# Notebook: a nanobody on the active-site face of thioredoxin

The target was thioredoxin from Blumeria hordei, a member of a family of small redox proteins that work through a pair of cysteines in a Trp-Cys-Gly-Pro-Cys motif. The nanobody covered a mostly greasy surface beside that motif, with acidic residues along one side and a lysine and an isoleucine in a loop on the other.

Target sequence: MVIHTITSLDGYRELVRNHERVVVQFTADWCGPCKTIAPKLQELSEEFKNIHFTSANVDHSLDLCAEFNIKSIPSFIAVKNGNKNGHIVGGSYSSLRQIIEDLARP

Starting nanobody: QVQLVESGGRLVQTGGSLRLSCAASGDTDRINPMGWFRQAPGKEREFVAAITRRGGSTYYADSVAGRFTISRDNAKNTVALQMNSLKPEDTAIYYCAAIAKRVSPKAVLYWGQGTQVTVSS

This is the structural model for those sequences.
Amino acid sequence: MVIHTITSLDGYRELVRNHERVVVQFTADWCGPCKTIAPKLQELSEEFKNIHFTSANVDHSLDLCAEFNIKSIPSFIAVKNGNKNGHIVGGSYSSLRQIIEDLARP
Amino acid sequence: QVQLVESGGRLVQTGGSLRLSCAASGDTDRINPMGWFRQAPGKEREFVAAITRRGGSTYYADSVAGRFTISRDNAKNTVALQMNSLKPEDTAIYYCAAIAKRVSPKAVLYWGQGTQVTVSS
Repeated sequence: MVIHTITSLDGYRELVRNHERVVVQFTADWCGPCKTIAPKLQELSEEFKNIHFTSANVDHSLDLCAEFNIKSIPSFIAVKNGNKNGHIVGGSYSSLRQIIEDLARP
Repeated sequence: QVQLVESGGRLVQTGGSLRLSCAASGDTDRINPMGWFRQAPGKEREFVAAITRRGGSTYYADSVAGRFTISRDNAKNTVALQMNSLKPEDTAIYYCAAIAKRVSPKAVLYWGQGTQVTVSS
């Protein structure tokens, strides 16, 4: 599995302690644009293997949504060395790819 | 379009128990997770507990696991937090929070006004 599920803020905190580069997608089953971008996110996860790709379902992740002030989905948070490195809202592949490329830099 | 109102905060002694309640009104059919956060003086707001509407799954911050229990009554659109074995570090303003689906893809996070819990030593 290349895209890993997280369900809690504690799980997120453990993850960022153990991985230098993390991407979190906020999503839900009722979100059409989330489904449209999902294959692209999968492709990025195969291409950028130094990044740990994760997904959080907003219907089950109240603590995470509050932590990152999520107001719309899909949203993506890039985290480097435990610090927020980027944040995008919406399903733009070009914006997502840019934030991933920035995150992948040494 | 969703309003959350907390009640039940008060002064209690260390080791005591307290039950908080949060009533949701307005467009409540679109709410899924509901939960509790708290903010102690001089600290950032932190997560306490959450419960899903469907299935009733619960999860807790490590600091309260085993002492606090969240429950909900979907018919009354309320969520409760039973707090046992209270400690001075549990002193905080407790906020009810909920996420409601709006027109896709929006998910709106709603907050109550807070209720003060004070645990004396």

Residues are numbered sequentially along each chain, not by an antibody scheme. On the target, Leu62, Cys65 and Ala66 formed the greasy center. Asp59, His60 and Asp63 lay to one side, and Trp30, Lys71 and Ile73 to the other. The starting nanobody met the center with Phe37, Ala50, Ile99, Leu109 and Trp111, the Asp59 and His60 side with CDR1 and CDR2, and the Trp30 and Lys71 side with CDR3.

The structures and the outcomes below were all computed, not measured; they are plausible, but no experiment has tested them.

## The close-packed center around Leu62

The first design combined Gly35Asn in CDR1 with Ala97Pro in CDR3. Both original residues were small and only grazed the target's Leu62. The pair was predicted to weaken binding greatly, and the starting nanobody remained the incumbent. The model could not place the variant on the target with confidence, so there were no new contacts to read. Both replacements are bulkier, and proline also stiffens the backbone, so a loss of fit is a reasonable inference for the pair, though not for either one alone.

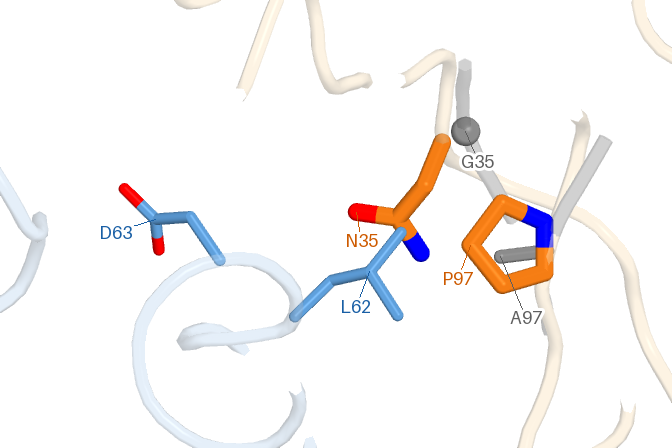
With the old side chains in gray, the new ones in orange and the target in blue, this close-up shows Gly35Asn and Ala97Pro near the target's Leu62 and Asp63, the variant laid onto the earlier design's pose. These views use one predicted model apiece and draw its polar contacts as dashes; a bond that most other predictions lack is treated as absent in the text.

The next design carried Ala98Val and Ala107Glu, both in CDR3. Ala98 lightly touched Leu62, while Ala107 packed against the target's Trp30 and paired with Lys71, backbone to backbone. The calculation strongly disfavored the change, and the incumbent stood. Again the binding pose was lost. A charged glutamate is a poor match for a place beside tryptophan, which may have contributed, but Ala98Val was never separated from it.

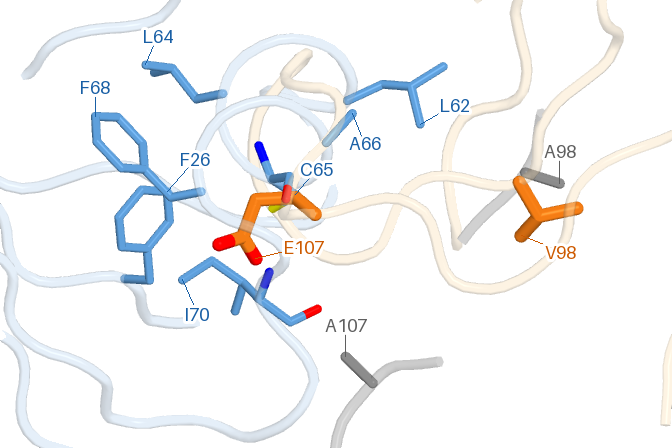
This close-up shows Ala98Val and Ala107Glu, laid onto the earlier design's pose, with target residues including Leu62, Cys65, Ala66 and Ile70.

Gly35Ser and Ala98Leu were then tried together, again at two positions that made only light contact with Leu62. A large loss in binding was predicted, and the incumbent was kept. No dependable arrangement emerged. Serine is only modestly larger than glycine and leucine is much larger than alanine, so crowding is a possible cause, without showing which substitution mattered more.

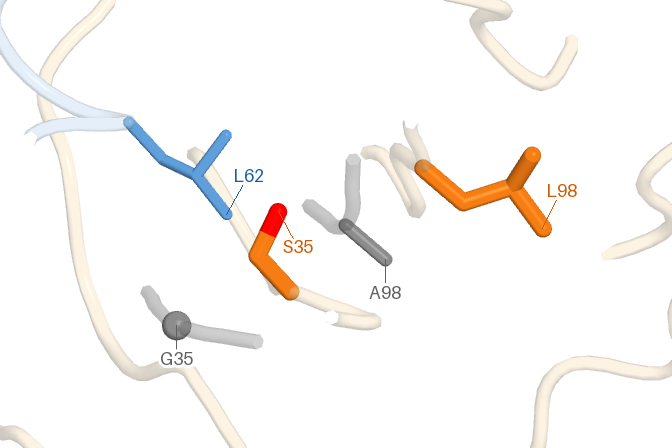
This close-up shows Gly35Ser and Ala98Leu beside the target's Leu62.

## Trp30 and the middle of CDR3

Ala107Trp was tested alone, replacing the small residue that packed on Trp30 and shared a backbone hydrogen bond with Lys71. The calculation disfavored it by a wide margin, and the starting nanobody was still the one to build on. The variant had no trustworthy pose. Tryptophan is greasy enough for this area, so its sheer size is the likelier problem.

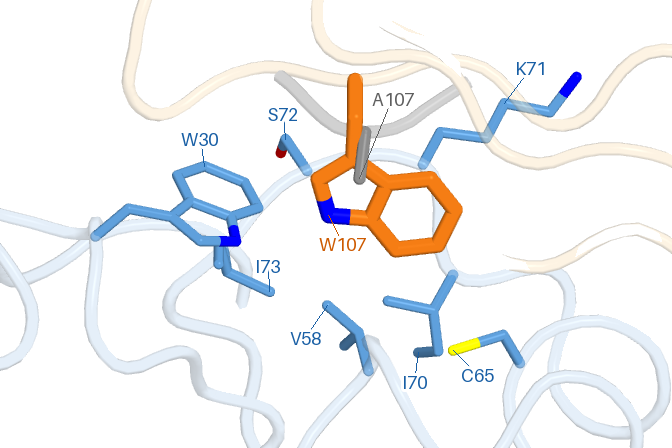
This close-up shows Ala107Trp with target residues including Trp30, Val58, Lys71 and Ile73.

## CDR1 and CDR2 over Asp59, His60 and Leu62

Asn32Val and Pro33Tyr changed two neighbors in CDR1. Asn32 packed on the target's Asp59, and Pro33 lay against both Asp59 and Leu62. Binding was predicted to be much weaker, and the incumbent did not change. The model lost its confident placement. Valine gives up the polarity of asparagine next to an acidic residue, and tyrosine is far bulkier than proline; either could have hurt.

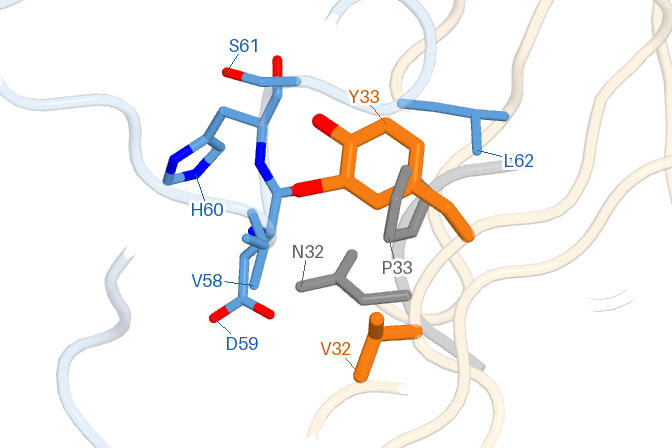
This close-up shows Asn32Val and Pro33Tyr with target residues including Asp59, His60 and Leu62.

Another design joined Ala50Val in CDR2 to Ile99Asn in CDR3. Ala50 packed on Leu62, and Ile99 covered both Leu62 and Cys65. The pair was strongly disfavored, leaving the incumbent in place, and the variant's position on the target was too uncertain to interpret. Putting polar asparagine where isoleucine had met a greasy patch is a likely handicap, but the share due to Ala50Val is unknown.

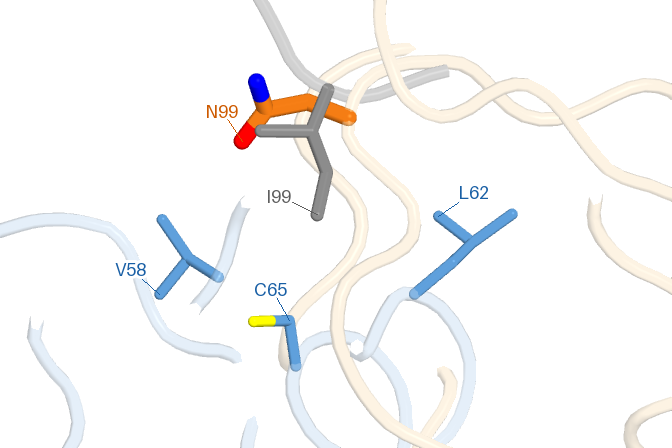
This close-up shows Ile99Asn, laid onto the earlier design's pose, with the target's Val58, Leu62 and Cys65.

The seventh design paired Asn32Arg with Thr52Asn. Asn32 packed on Asp59, and Thr52 in CDR2 packed on His60. This combination was predicted to strengthen binding and became the new incumbent. Arg32 stayed against Asp59, while Asn52 only brushed Asp59 and His60, and Ala107 lost its packing on Trp30. Opposite charges on Arg32 and the target's Asp59 offer a plausible reason for the gain, although the two substitutions were not tested apart.

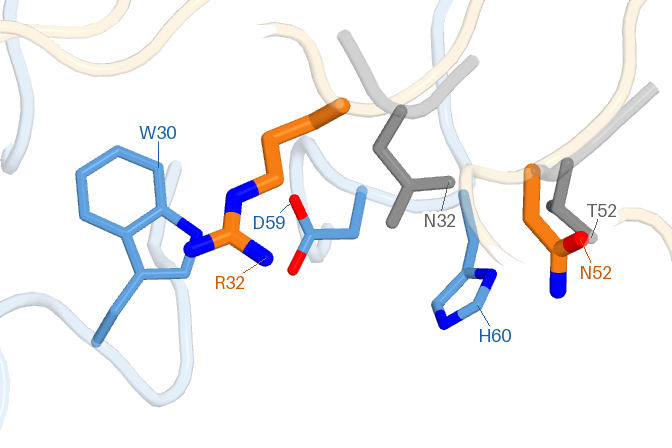
This close-up shows Asn32Arg and Thr52Asn with the target's Trp30, Asp59 and His60.

## From Asp59 across to the Lys71 loop

With Arg32 and Asn52 carried forward, Pro33Thr was combined with Ala107Phe. Pro33 now packed on Asp59 and Ala107 on the target's Ile73. The calculation disfavored the pair, so the incumbent was retained. Yet the contacts grew: Thr33 hydrogen-bonded to the backbone of Asp59, and Phe107 spread over Trp30, Val58, Cys65, Ile70, Lys71, Ser72 and Ile73. Asn52 and Tyr59 also gained hydrogen bonds, to His60 and to the backbone of Ser61. The contacts do not explain the predicted loss.

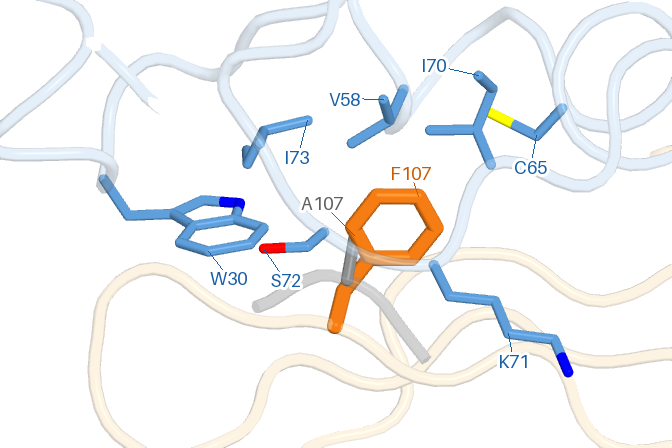
This close-up shows Ala107Phe with target residues including Trp30, Val58, Lys71 and Ile73.

Val108Asp, a single substitution in CDR3, replaced a residue that made slight contact with the target's Lys71. It was predicted to weaken binding and was not carried forward. Asp108 touched Lys71 just as lightly as valine had. An acidic residue near a lysine might have been expected to help, so neither the contacts nor simple charge matching accounts for the result.

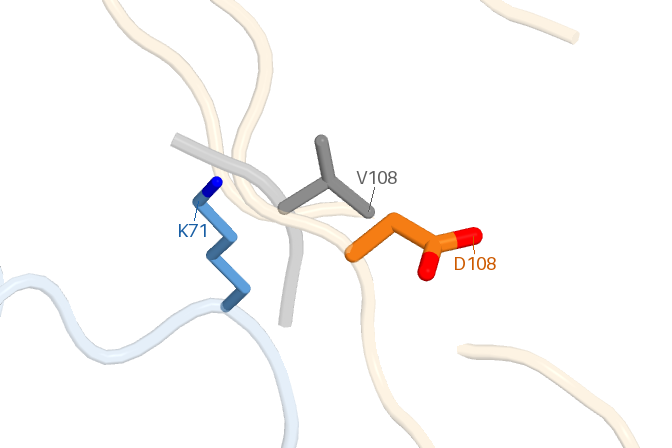
This close-up shows Val108Asp beside the target's Lys71.

Tyr59Ala and Lys101Thr were introduced together. Tyr59, in CDR2, packed on His60 and hydrogen-bonded to its backbone; Lys101, in CDR3, packed on Trp30. Weaker binding was predicted, and the incumbent held. Ala59 had no lasting contact with the target, whereas Thr101 still packed on Trp30. Asn52 moved against His60 and Ser57 hydrogen-bonded to it, but this did not make up the difference. Losing the aromatic ring and hydrogen bond of Tyr59 is the clearest candidate cause.

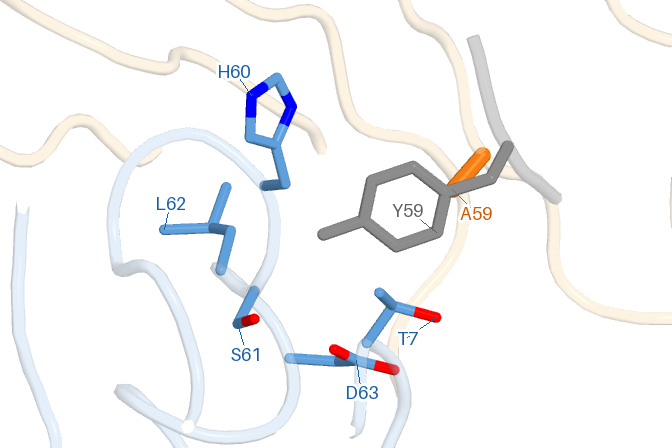
This close-up shows Tyr59Ala with target residues including Thr7, His60, Leu62 and Asp63.

Pro33Tyr returned, this time with Lys101Asp. The incumbent's Pro33 packed on Asp59 and its Lys101 on Trp30. The predicted loss was large, and neither substitution was kept. No reliable pose was found. Lys101Asp reversed a charge while Pro33Tyr added bulk, and the design cannot tell the two effects apart.

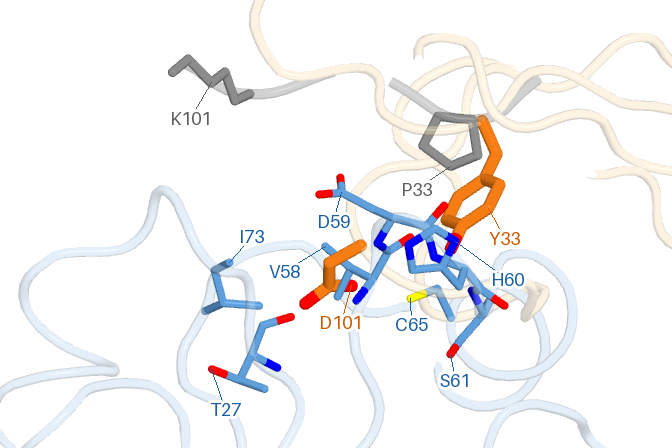
This close-up shows Pro33Tyr and Lys101Asp, laid onto the earlier design's pose, with target residues including Asp59, His60, Cys65 and Ile73.

The same Pro33Tyr was then joined to Lys106Tyr. Pro33 still packed on Asp59, while Lys106 in CDR3 lightly touched Trp30, Lys71 and Ser72. This pair too was strongly disfavored, and the incumbent went on unchanged. The model again had no confident placement to offer. Two bulky aromatic rings may have been hard to fit, but the individual effect of Lys106Tyr remains unknown.

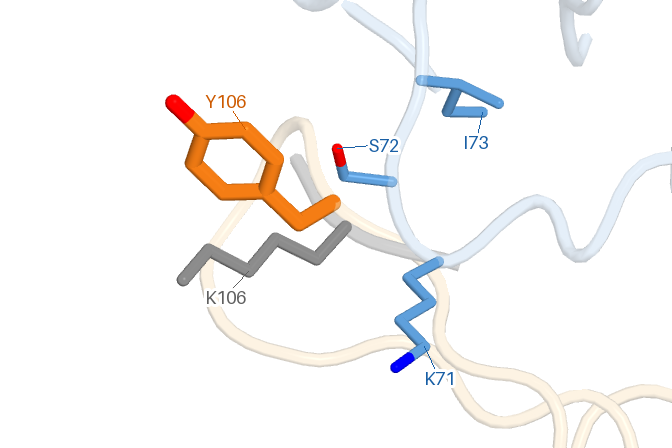
This close-up shows Lys106Tyr with the target's Lys71, Ser72 and Ile73.

## CDR3 between Trp30 and Ile73

Ala107Leu was tested by itself. In the incumbent, Ala107 packed on Ile73. The substitution was predicted to strengthen binding by a large margin and was carried forward. Leu107 packed on Trp30, Val58, Lys71 and Ile73, with a backbone-to-backbone hydrogen bond to Lys71. Nearby, Asn52 packed on His60 and Tyr59 hydrogen-bonded to it. A medium-sized greasy side chain probably filled this mostly nonpolar area better than alanine did.

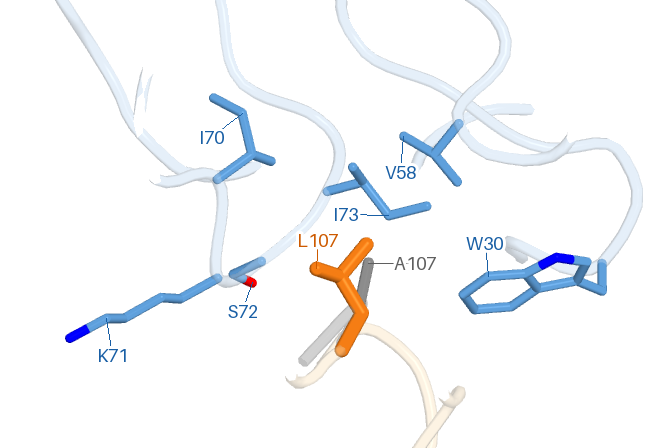
This close-up shows Ala107Leu with target residues including Trp30, Val58, Lys71 and Ile73.

The following design combined Pro105Asn and Leu109Ile, on either side of the new Leu107. Pro105 packed on the target's Pro33 and shared a backbone hydrogen bond with Ile73; Leu109 packed on Ala66. The calculation favored the pair, which became the incumbent. Asn105 kept the backbone bond and now packed on Cys31, Pro33 and Ile73, while Ile109 reached Cys65 as well as Ala66. The broader contact plausibly helped, but credit cannot be divided between the two.

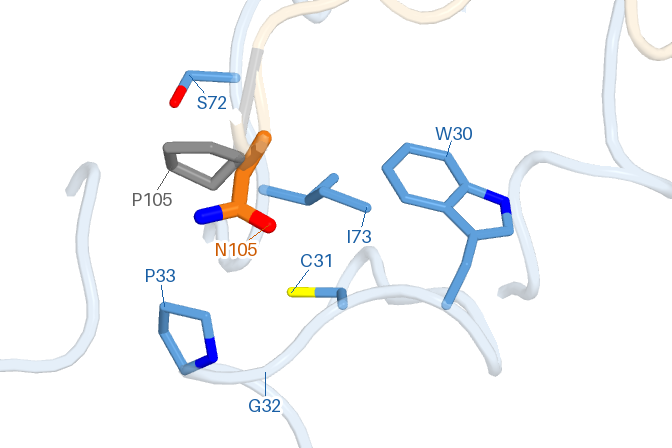
This close-up shows Pro105Asn with target residues including Cys31, Pro33 and Ile73.

## Ser57, Thr28 and Lys101

Ser57Ala removed a hydroxyl group from a CDR2 residue that made only minor contact with His60. Predicted binding was essentially unchanged, and the incumbent stayed. Ala57 touched His60 just as lightly, so the hydroxyl seems to have contributed little here.

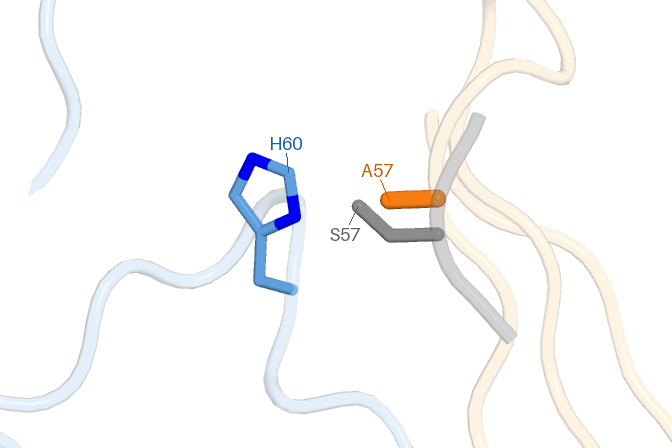
This close-up shows Ser57Ala beside the target's His60.

Thr28Val in CDR1 and Lys101Arg in CDR3 were tested as a pair. Thr28 had no steady contact with the target, and Lys101 packed on Trp30. The calculation found no meaningful difference, so neither substitution was adopted. Val28 also stayed clear of the target, and Arg101 still packed on Trp30. Arginine keeps lysine's length and positive charge, which fits the neutral result.

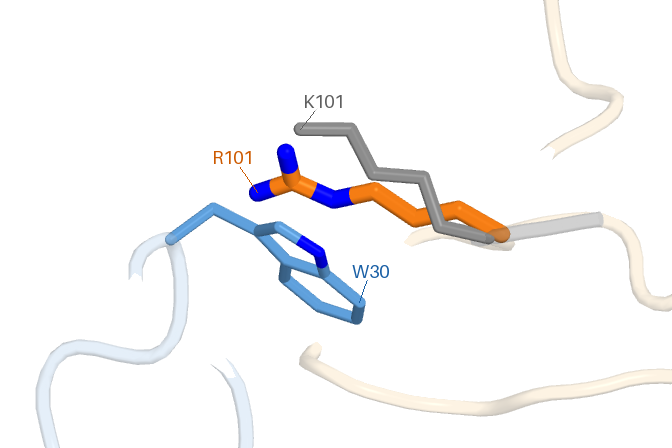
This close-up shows Lys101Arg beside the target's Trp30.

## Revisiting the CDR3 contacts

Lys101Asn was combined with Leu107Met. Lys101 packed on Trp30; Leu107 packed on Trp30, Val58 and Lys71 and kept its backbone bond to Lys71. The pair was predicted to weaken binding, and the incumbent was retained. Asn101 still met Trp30, and Met107 kept the backbone bond but traded Trp30 for Cys65 and Ile70. Asn105 also lost its packing on the target's Pro33. Those lost contacts may matter, but the cause cannot be assigned to one substitution.

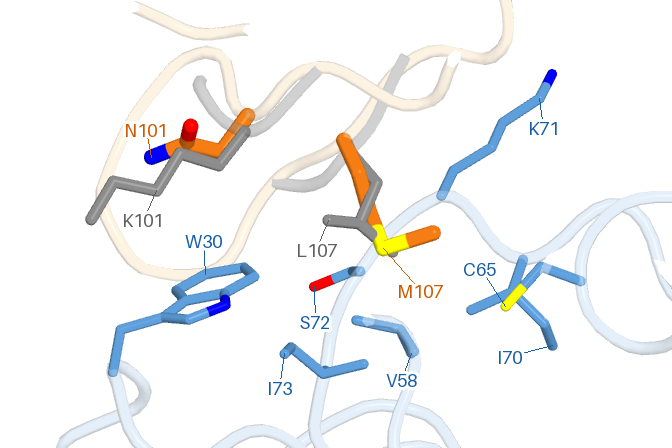
This close-up shows Lys101Asn and Leu107Met with target residues including Trp30, Val58, Lys71 and Ile73.

Ser104Thr and Asn105Ile changed adjacent CDR3 residues. Ser104 only skimmed Trp30, while Asn105 packed on Cys31, Pro33 and Ile73 and paired with Ile73 through the backbone. The calculation disfavored the design, and the incumbent was left as it was. Thr104 touched Trp30 no more than serine had. Ile105 kept the backbone bond and the packing on the target's Pro33, but lost Cys31 and the packing on Ile73, a likely part of the predicted loss.

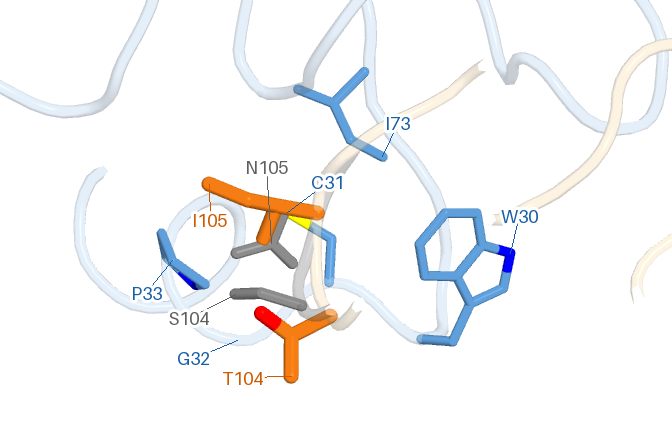
This close-up shows Ser104Thr and Asn105Ile with target residues including Trp30, Cys31, Pro33 and Ile73.

## The complete interface

The best design overall was the one carrying Asn32Arg, Thr52Asn, Pro105Asn, Ala107Leu and Leu109Ile. It was predicted to bind far more strongly than the starting nanobody, with a confidently modelled interface in which Arg32 formed a salt bridge with the target's Asp59.

Final nanobody: QVQLVESGGRLVQTGGSLRLSCAASGDTDRIRPMGWFRQAPGKEREFVAAINRRGGSTYYADSVAGRFTISRDNAKNTVALQMNSLKPEDTAIYYCAAIAKRVSNKLVIYWGQGTQVTVSS

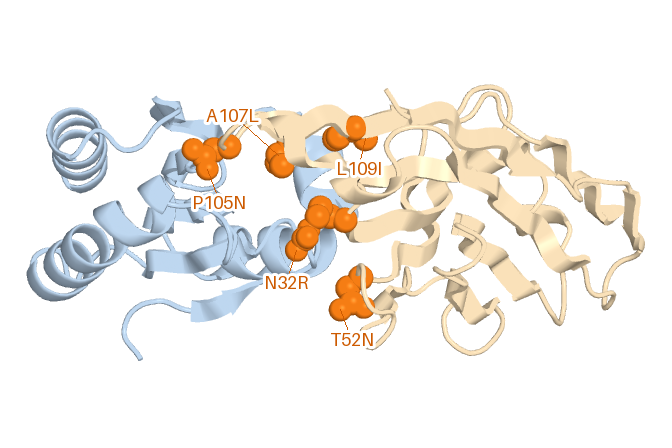
The whole final complex is shown with the target in pale blue, the nanobody in pale orange, and the side chains that differ from the start as orange spheres.

## What this target wants from a binder

The predictions favor a greasy center, flanked by polar and charged contacts. Over Leu62, Asp63, Cys65 and Ala66, the final design used Phe37, Phe47, Ala50, Ile99, Ile109 and Trp111. Phe37, Phe47 and Trp111 were never varied, so their importance is inferred from contact alone. Every design that enlarged Gly35 or Ala98 was strongly disfavored, always alongside another substitution, which makes small residues the cautious choice there.

Position 107 gave the clearest lesson. Leucine was strongly favored over alanine when tested alone, and tryptophan, also alone, was strongly disfavored in the starting nanobody. Glutamate, phenylalanine and methionine all appeared in disfavored pairs. A medium-sized, branched greasy side chain is therefore the best supported choice, and more contact did not guarantee a better prediction, as phenylalanine showed.

Toward Asp59 and His60, the predictions favor a positive residue at 32, proline at 33 and tyrosine at 59. The support is tentative, because each was judged only in combinations; still, tyrosine at 33 accompanied a large predicted loss all three times. At 101, lysine and arginine looked interchangeable, while the designs with threonine, asparagine or aspartate there were disfavored, each with a second change. Asparagine suited 105 better than isoleucine in the pairs tested, and valine at 108 was preferred to aspartate.

One weak spot was left untested: the binder's Asp62 sat close to the target's Asp10, like charge near like. A neutral or positive residue there would be a reasonable next substitution to model.